The target was a protein with a response regulator receiver domain from Desulfatibacillum. Its site combined hydrophobic side chains from helices and strands with neighbouring acidic and basic residues.

Target sequence: MPDYSILLVEDDYYIRNAIARDLQSRGYRVAAASGGEAALELLTVQSFDLVLTDLVMEQVGGLEVLKAAKTRSPDTMVIILTGYGKVSIAIEALRLGADDFLLKPAEPEEIHFRVKKCLQKREFRLRIRAYEEILPVCCECKKIRDDRGRESGAGDWMDLEDYLVEREKIKVDATLCPDCGG

Starting minibinder sequence: MTEEQKKKLFKILLEVAGEKMPSLKKLSPDDFSIDEIEAIIAELKKLVKDDPDAYKEFVKKVKKQ

All structures and binding outcomes were computed, and none came from experiment. The binder had 65 residues, and every residue named here with a higher number belongs to the target. The site's hydrophobic residues included Tyr84, Val87, Ile91, Leu94, Phe101 and Leu103, and its charged ones Arg95, Asp99, Asp100, Glu110 and Arg114. Each design was made from and compared with the best so far, the incumbent.

The first design carried Asp31Trp, at a binder loop residue that rested against target Tyr84. The predicted effect was positive, and the edit was kept. Trp31 touched both Tyr84 and Leu103, suggesting that its large ring covered more hydrophobic surface.

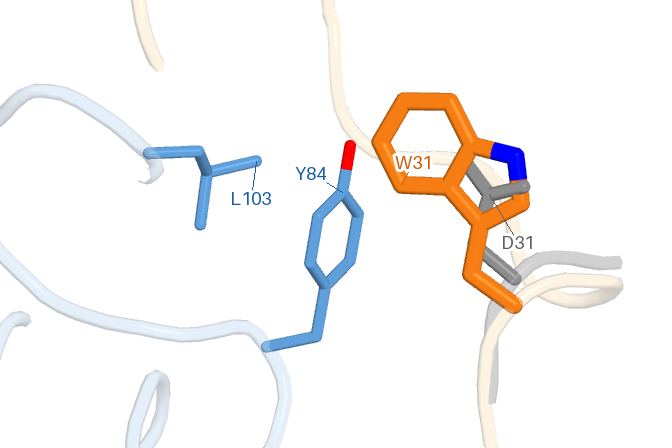
Asp31Trp beside target Tyr84 and Leu103, with the old side chain gray, the new one orange and target residues blue. In every panel, a dashed line is a polar contact in that particular model; the text counts only contacts that most of the models share.

Leu27Ile and Trp31Asn changed loop residues that contacted Phe101 (Leu27) and Tyr84 and Leu103 (Trp31). This design was inferior by the score and was dropped. Ile27 still met Phe101, but Asn31 reached only Tyr84. Either the lost Leu103 contact or isoleucine's different branching could have been responsible.

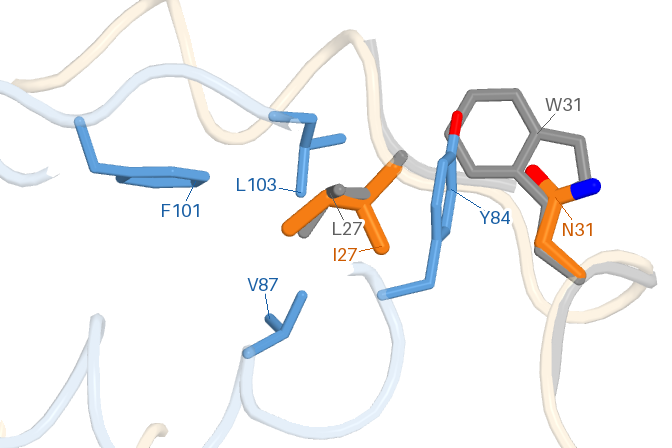
Leu27Ile and Trp31Asn with target Tyr84, Val87, Phe101 and Leu103.

The next design combined Met21Phe, Glu36Arg, Glu43Asp and Leu47Tyr. Loop residue Met21 lay against Leu94, Asp99 and Asp100. In binder helix 3, Glu36 grazed Gly85, Glu43 met Ser88, Ile91 and Glu92, and Leu47 met Leu94 and Arg95. The predicted effect was strongly negative, and the incumbent stayed. No reliable binding arrangement emerged, so contacts could not identify a cause.

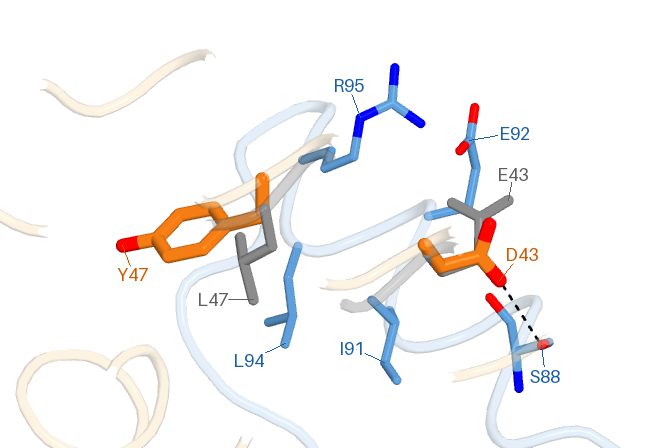
Glu43Asp and Leu47Tyr with target Ser88, Ile91, Glu92, Leu94 and Arg95.

Ile40Val was then paired with Glu43Asp, shortening two helix 3 side chains. Ile40 had touched Val87 and Ser88, next to the patch under Glu43. The design was expected to be a much weaker binder and could not be placed with confidence. The shorter residues may have failed to reach the target helix.

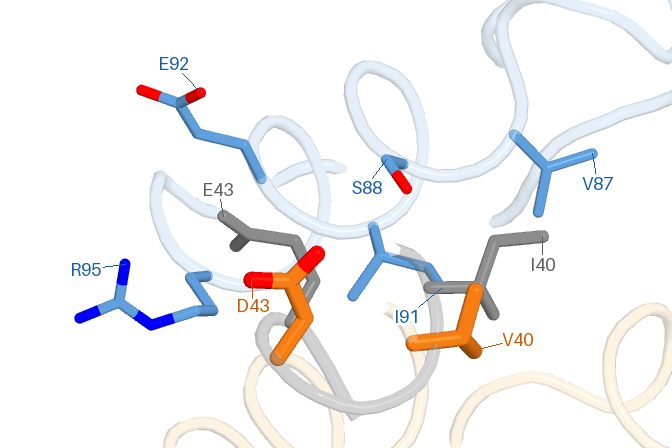
Ile40Val and Glu43Asp with target Val87, Ser88, Ile91, Glu92 and Arg95.

Met21Phe returned alongside Lys26Glu. Met21 contacted Leu94, Asp99 and Asp100, while Lys26, in helix 2, formed a salt bridge with Glu110 but sat near the positive Arg114. Superior by the score, this design became the incumbent. Phe21 lay against Leu94 and Asp99, and Glu26 paired with Arg114 while sitting near the negative Glu110. Arg114 may have been the better charge partner, or the ring may have fitted Leu94 better; the edits were not separated.

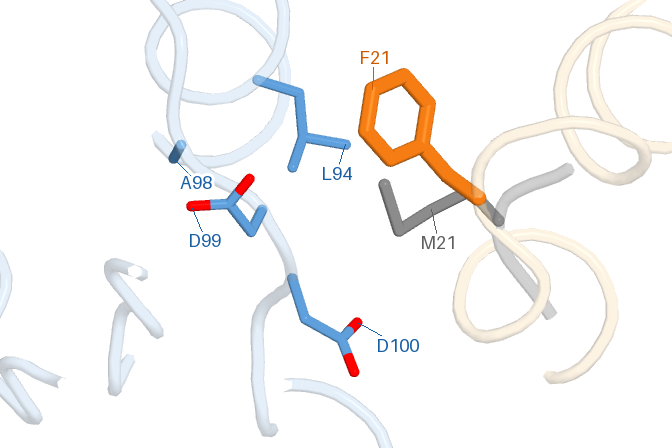
Met21Phe with target Leu94, Ala98, Asp99 and Asp100.

Trp31Asp removed the ring that touched Tyr84 and Leu103. The predicted effect was about neutral, and the incumbent retained Trp31. Asp31 contacted only Tyr84, so the earlier benefit of tryptophan apparently depended on the rest of the binder.

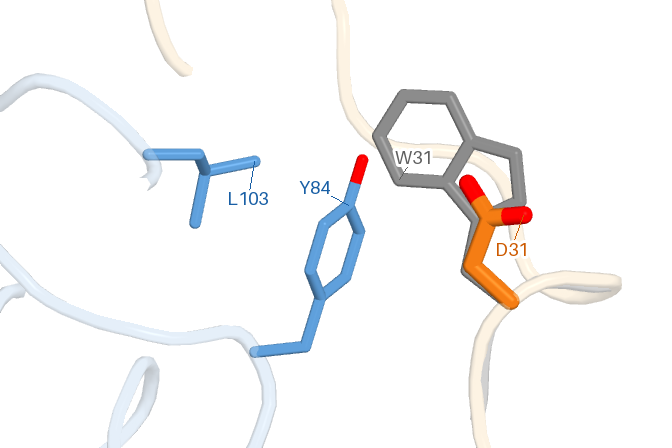
Trp31Asp with target Tyr84 and Leu103.

Glu43Lys and Leu44Phe altered helix 3 neighbours that both touched Ile91, with Glu43 also meeting Ser88 and lying near Glu92. The design was far inferior by the score, and its placement was uncertain. Lysine might have relieved repulsion from Glu92, but any such gain was evidently outweighed, perhaps by crowding around Ile91.

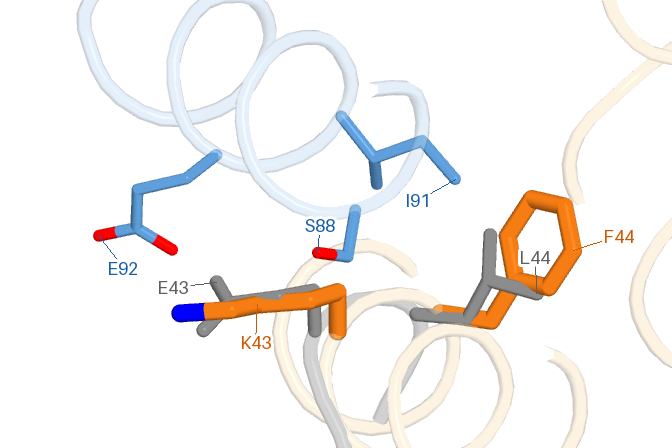
Glu43Lys and Leu44Phe with target Ser88, Ile91 and Glu92.

Ser23Gly, Leu24Phe, Trp31Asp and Ala39Val came together. In helix 2, Ser23 hydrogen-bonded to Asp100 and Arg114 and touched Phe101, while Leu24 sat among Ile91, Leu94 and Phe101. Trp31 met Tyr84 and Leu103, and Ala39, in helix 3, brushed Ser88. The result was expected to be a stronger binder, and all four edits were carried forward.

Gly23 bonded to Asp100 through its backbone, Phe24 kept leucine's partners, Asp31 met only Tyr84, and Val39 remained marginal. Elsewhere, Pro22 gained contact with Asp100 and Leu27 with Tyr84 and Val87, while Ile40 lost Ser88. Glycine may have let helix 2 settle closer as phenylalanine filled the hydrophobic patch, although no single edit could be credited.

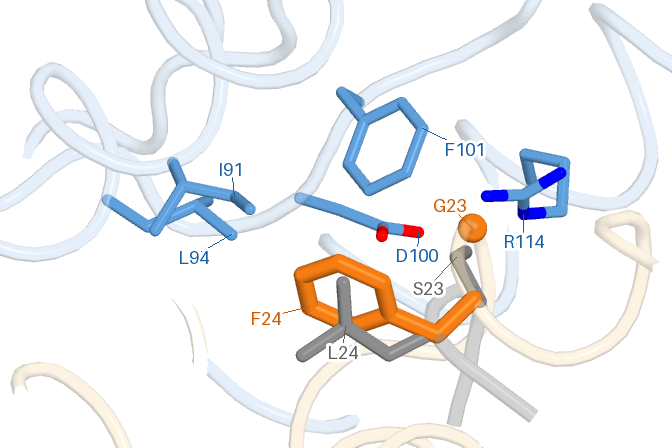
Leu24Phe and Ser23Gly with target Ile91, Leu94, Asp100, Phe101 and Arg114.

Asp31Ile and Asp50Glu replaced one aspartate resting on Tyr84 and another, in helix 3, that formed a salt bridge with Arg95. The predicted effect was negative, and neither edit was kept. Ile31 still touched Tyr84, and Glu50 preserved the bridge while also packing against Arg95. These contacts did not explain the decline.

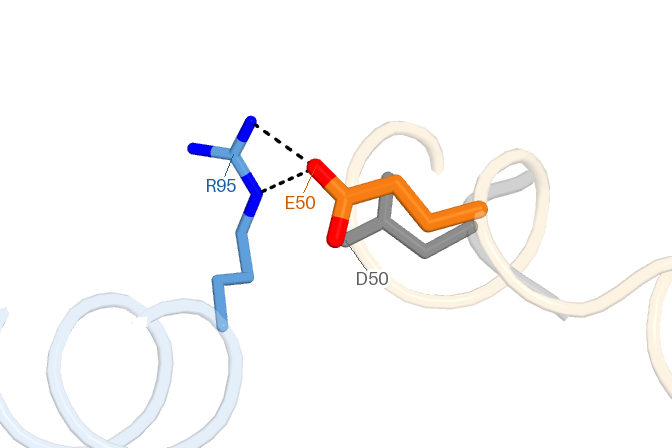
Asp50Glu with target Arg95.

Phe24Trp enlarged the ring lying among Ile91, Leu94 and Phe101. By the score, this design was far inferior to the incumbent, and it gave no dependable model of the complex. Tryptophan was probably too bulky for a space that accommodated leucine and phenylalanine.

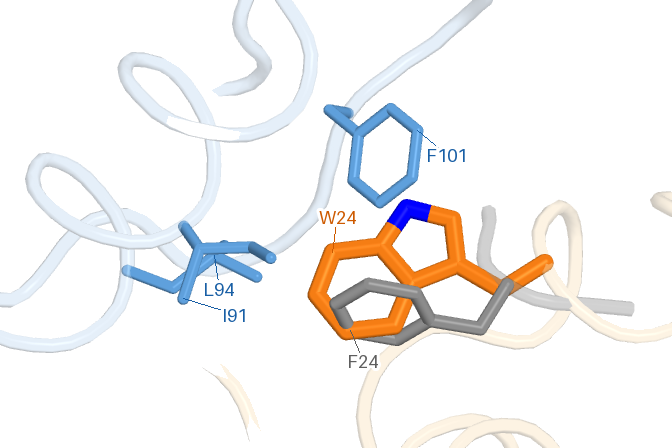
Phe24Trp overlaid on the incumbent's pose, with target Ile91, Leu94 and Phe101.

Another design combined Phe32Tyr, Glu43Met, Leu47Phe and Asp50Met. Loop residue Phe32 had contacted Tyr84 and Val87; Glu43, Ser88 and Ile91; and Leu47, Ile91, Leu94 and Arg95. Asp50 had paired with Arg95. A much weaker binder was expected, with no clear position on the target. Methionine could not form the salt bridge, which was one of several possible causes.

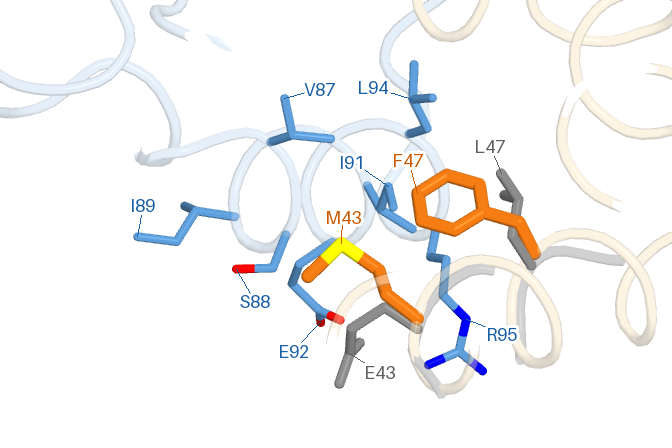
Glu43Met and Leu47Phe overlaid on the incumbent's pose, near target Ser88, Ile91, Leu94 and Arg95.

Phe32Glu substituted an acid for the ring against Tyr84 and Val87. Its predicted effect was strongly negative, leaving the binding arrangement unresolved. A carboxylate, which is costly to remove from water, was probably ill suited to this hydrophobic surface.

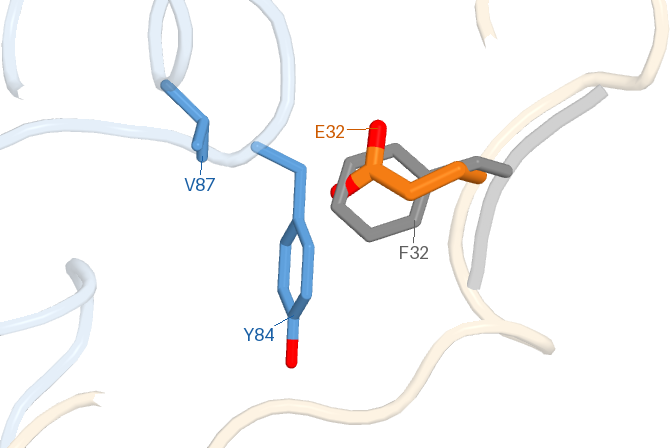
Phe32Glu overlaid on the incumbent's pose, with target Tyr84 and Val87.

Gly23Ser and Leu47Phe changed the glycine bonded to Asp100 and the leucine spanning Ile91, Leu94 and Arg95. The pair was far inferior by the score. Ser23 touched Phe101 and hydrogen-bonded to its backbone and to Arg114, but Pro22 lost Asp100, and Phe47 retained only Arg95. The new hydrogen bonds apparently did not compensate for the lost Asp100 contacts and hydrophobic packing.

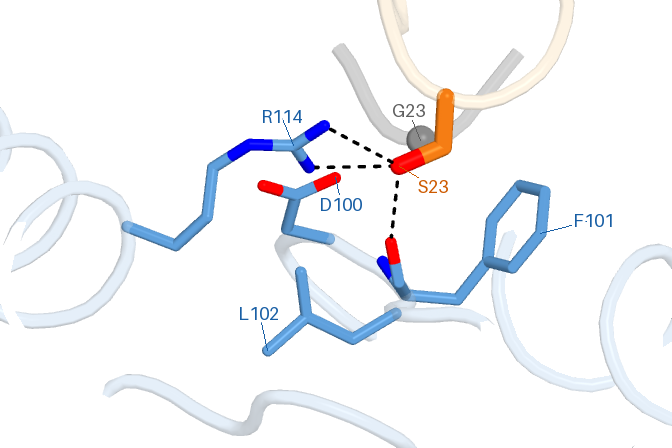
Gly23Ser with target Asp100, Phe101, Leu102 and Arg114.

Phe32Leu put an aliphatic side chain where the ring had met Tyr84 and Val87. This design was expected to be a weaker binder. Leu32 kept Tyr84 but lost Val87. The penalty was smaller than with glutamate, suggesting that both hydrophobicity and reach mattered here.

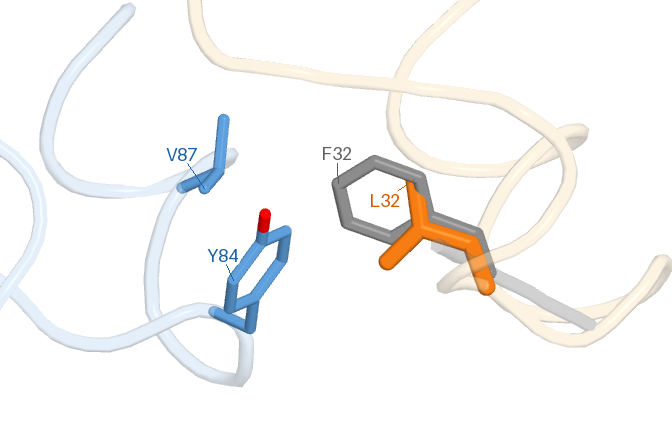
Phe32Leu with target Tyr84 and Val87.

Phe24Lys introduced a charge where phenylalanine contacted Ile91, Leu94 and Phe101. The predicted effect was strongly negative, and the binder could not be reliably positioned. Burying an amine among nonpolar residues was the likely difficulty.

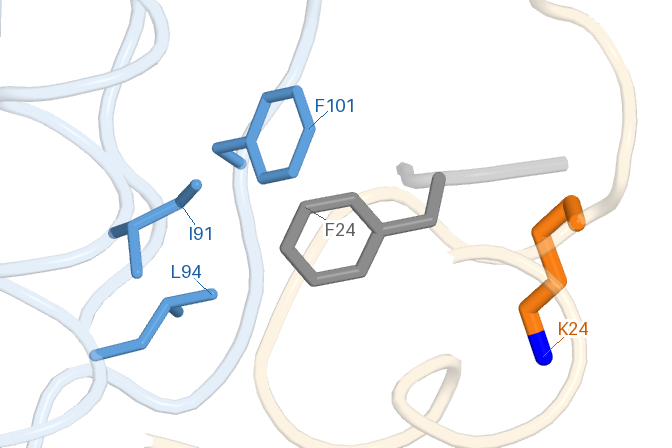
Phe24Lys overlaid on the incumbent's pose, with target Ile91, Leu94 and Phe101.

Gly23Ala, Glu26Ser, Phe32Leu and Leu47Arg were applied together. Gly23 had bonded to Asp100 and Glu26 to Arg114, while Phe32 covered Tyr84 and Val87, and Leu47 touched Ile91, Leu94 and Arg95. The design was far inferior by the score and yielded no trustworthy complex. Phe32Leu had already been unfavorable alone; removing a salt bridge and placing arginine near Arg95 may have added to the cost.

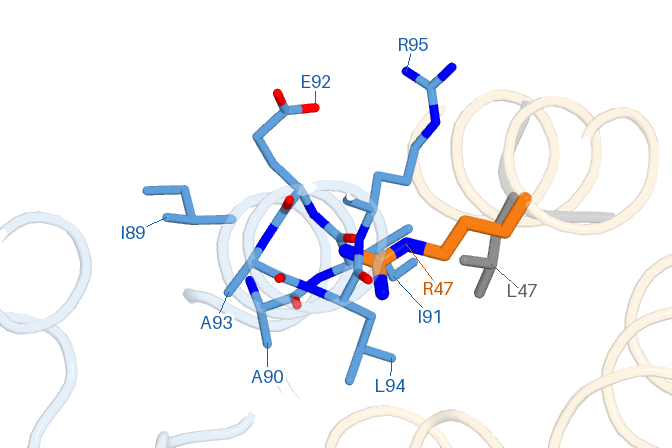
Leu47Arg overlaid on the incumbent's pose, near target Ile91, Leu94 and Arg95.

Phe21Met, Phe24Leu and Val39Ala restored starting residues and were joined by Ile40Leu. Phe21 had touched Leu94 and Asp99, and Phe24 had touched Ile91, Leu94 and Phe101. Val39 had skimmed Ser88, and Ile40 had met Val87. This design was expected to be a much weaker binder, and its placement was uncertain. Losing both rings around Leu94 was a plausible cause, as was reshaping position 40.

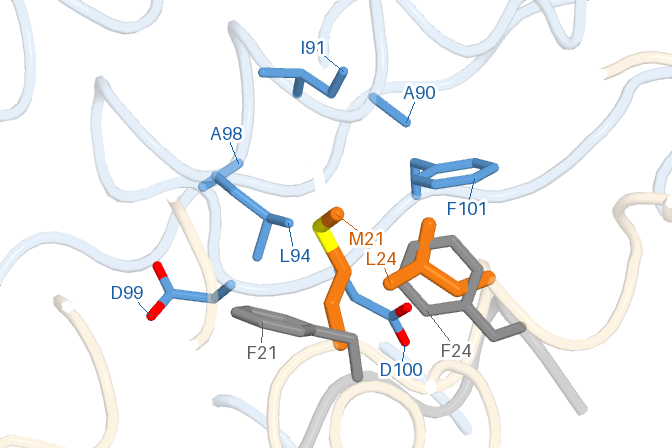
Phe21Met and Phe24Leu near target Ile91, Leu94, Asp99, Asp100 and Phe101.

The best design overall was therefore the eighth, which differed from the start by Met21Phe, Ser23Gly, Leu24Phe, Lys26Glu and Ala39Val. It was far superior to the start by the score, and its interface was predicted with confidence.

Final sequence: MTEEQKKKLFKILLEVAGEKFPGFKELSPDDFSIDEIEVIIAELKKLVKDDPDAYKEFVKKVKKQ

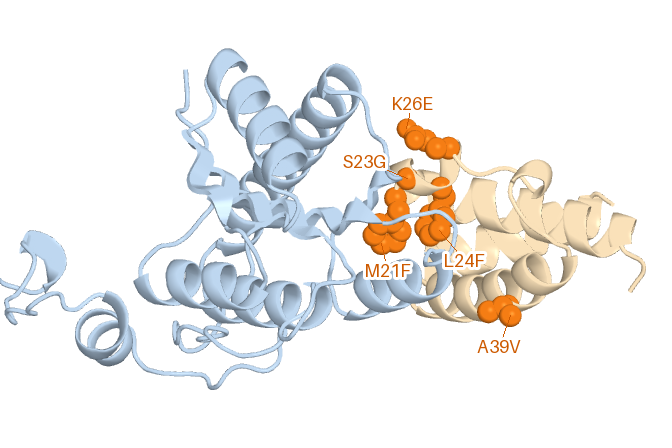
The final complex, with the target pale blue, the binder pale orange and side chains that differ from the start as orange spheres.

Overall, the predictions favored closely fitted hydrophobic side chains. The clearest cases were binder Phe24, against target Ile91, Leu94 and Phe101, and binder Phe32, against Tyr84 and Val87. Phe21, Leu27, Ile40, Leu44 and Leu47 extended this surface. Around it, the favored design used Gly23 for a backbone hydrogen bond to Asp100, and the acids Glu26 and Asp50 to pair with Arg114 and Arg95. Support for these additional positions came only from combined edits, and position 31 did not need a large ring.

The predictions disfavored charge at positions 24 and 32, tryptophan at 24 and, less severely, leucine at 32. Every design that altered Glu43 or Leu47 also fared far worse, though always alongside other edits, which argued for preserving the face of helix 3 that met target Ile91.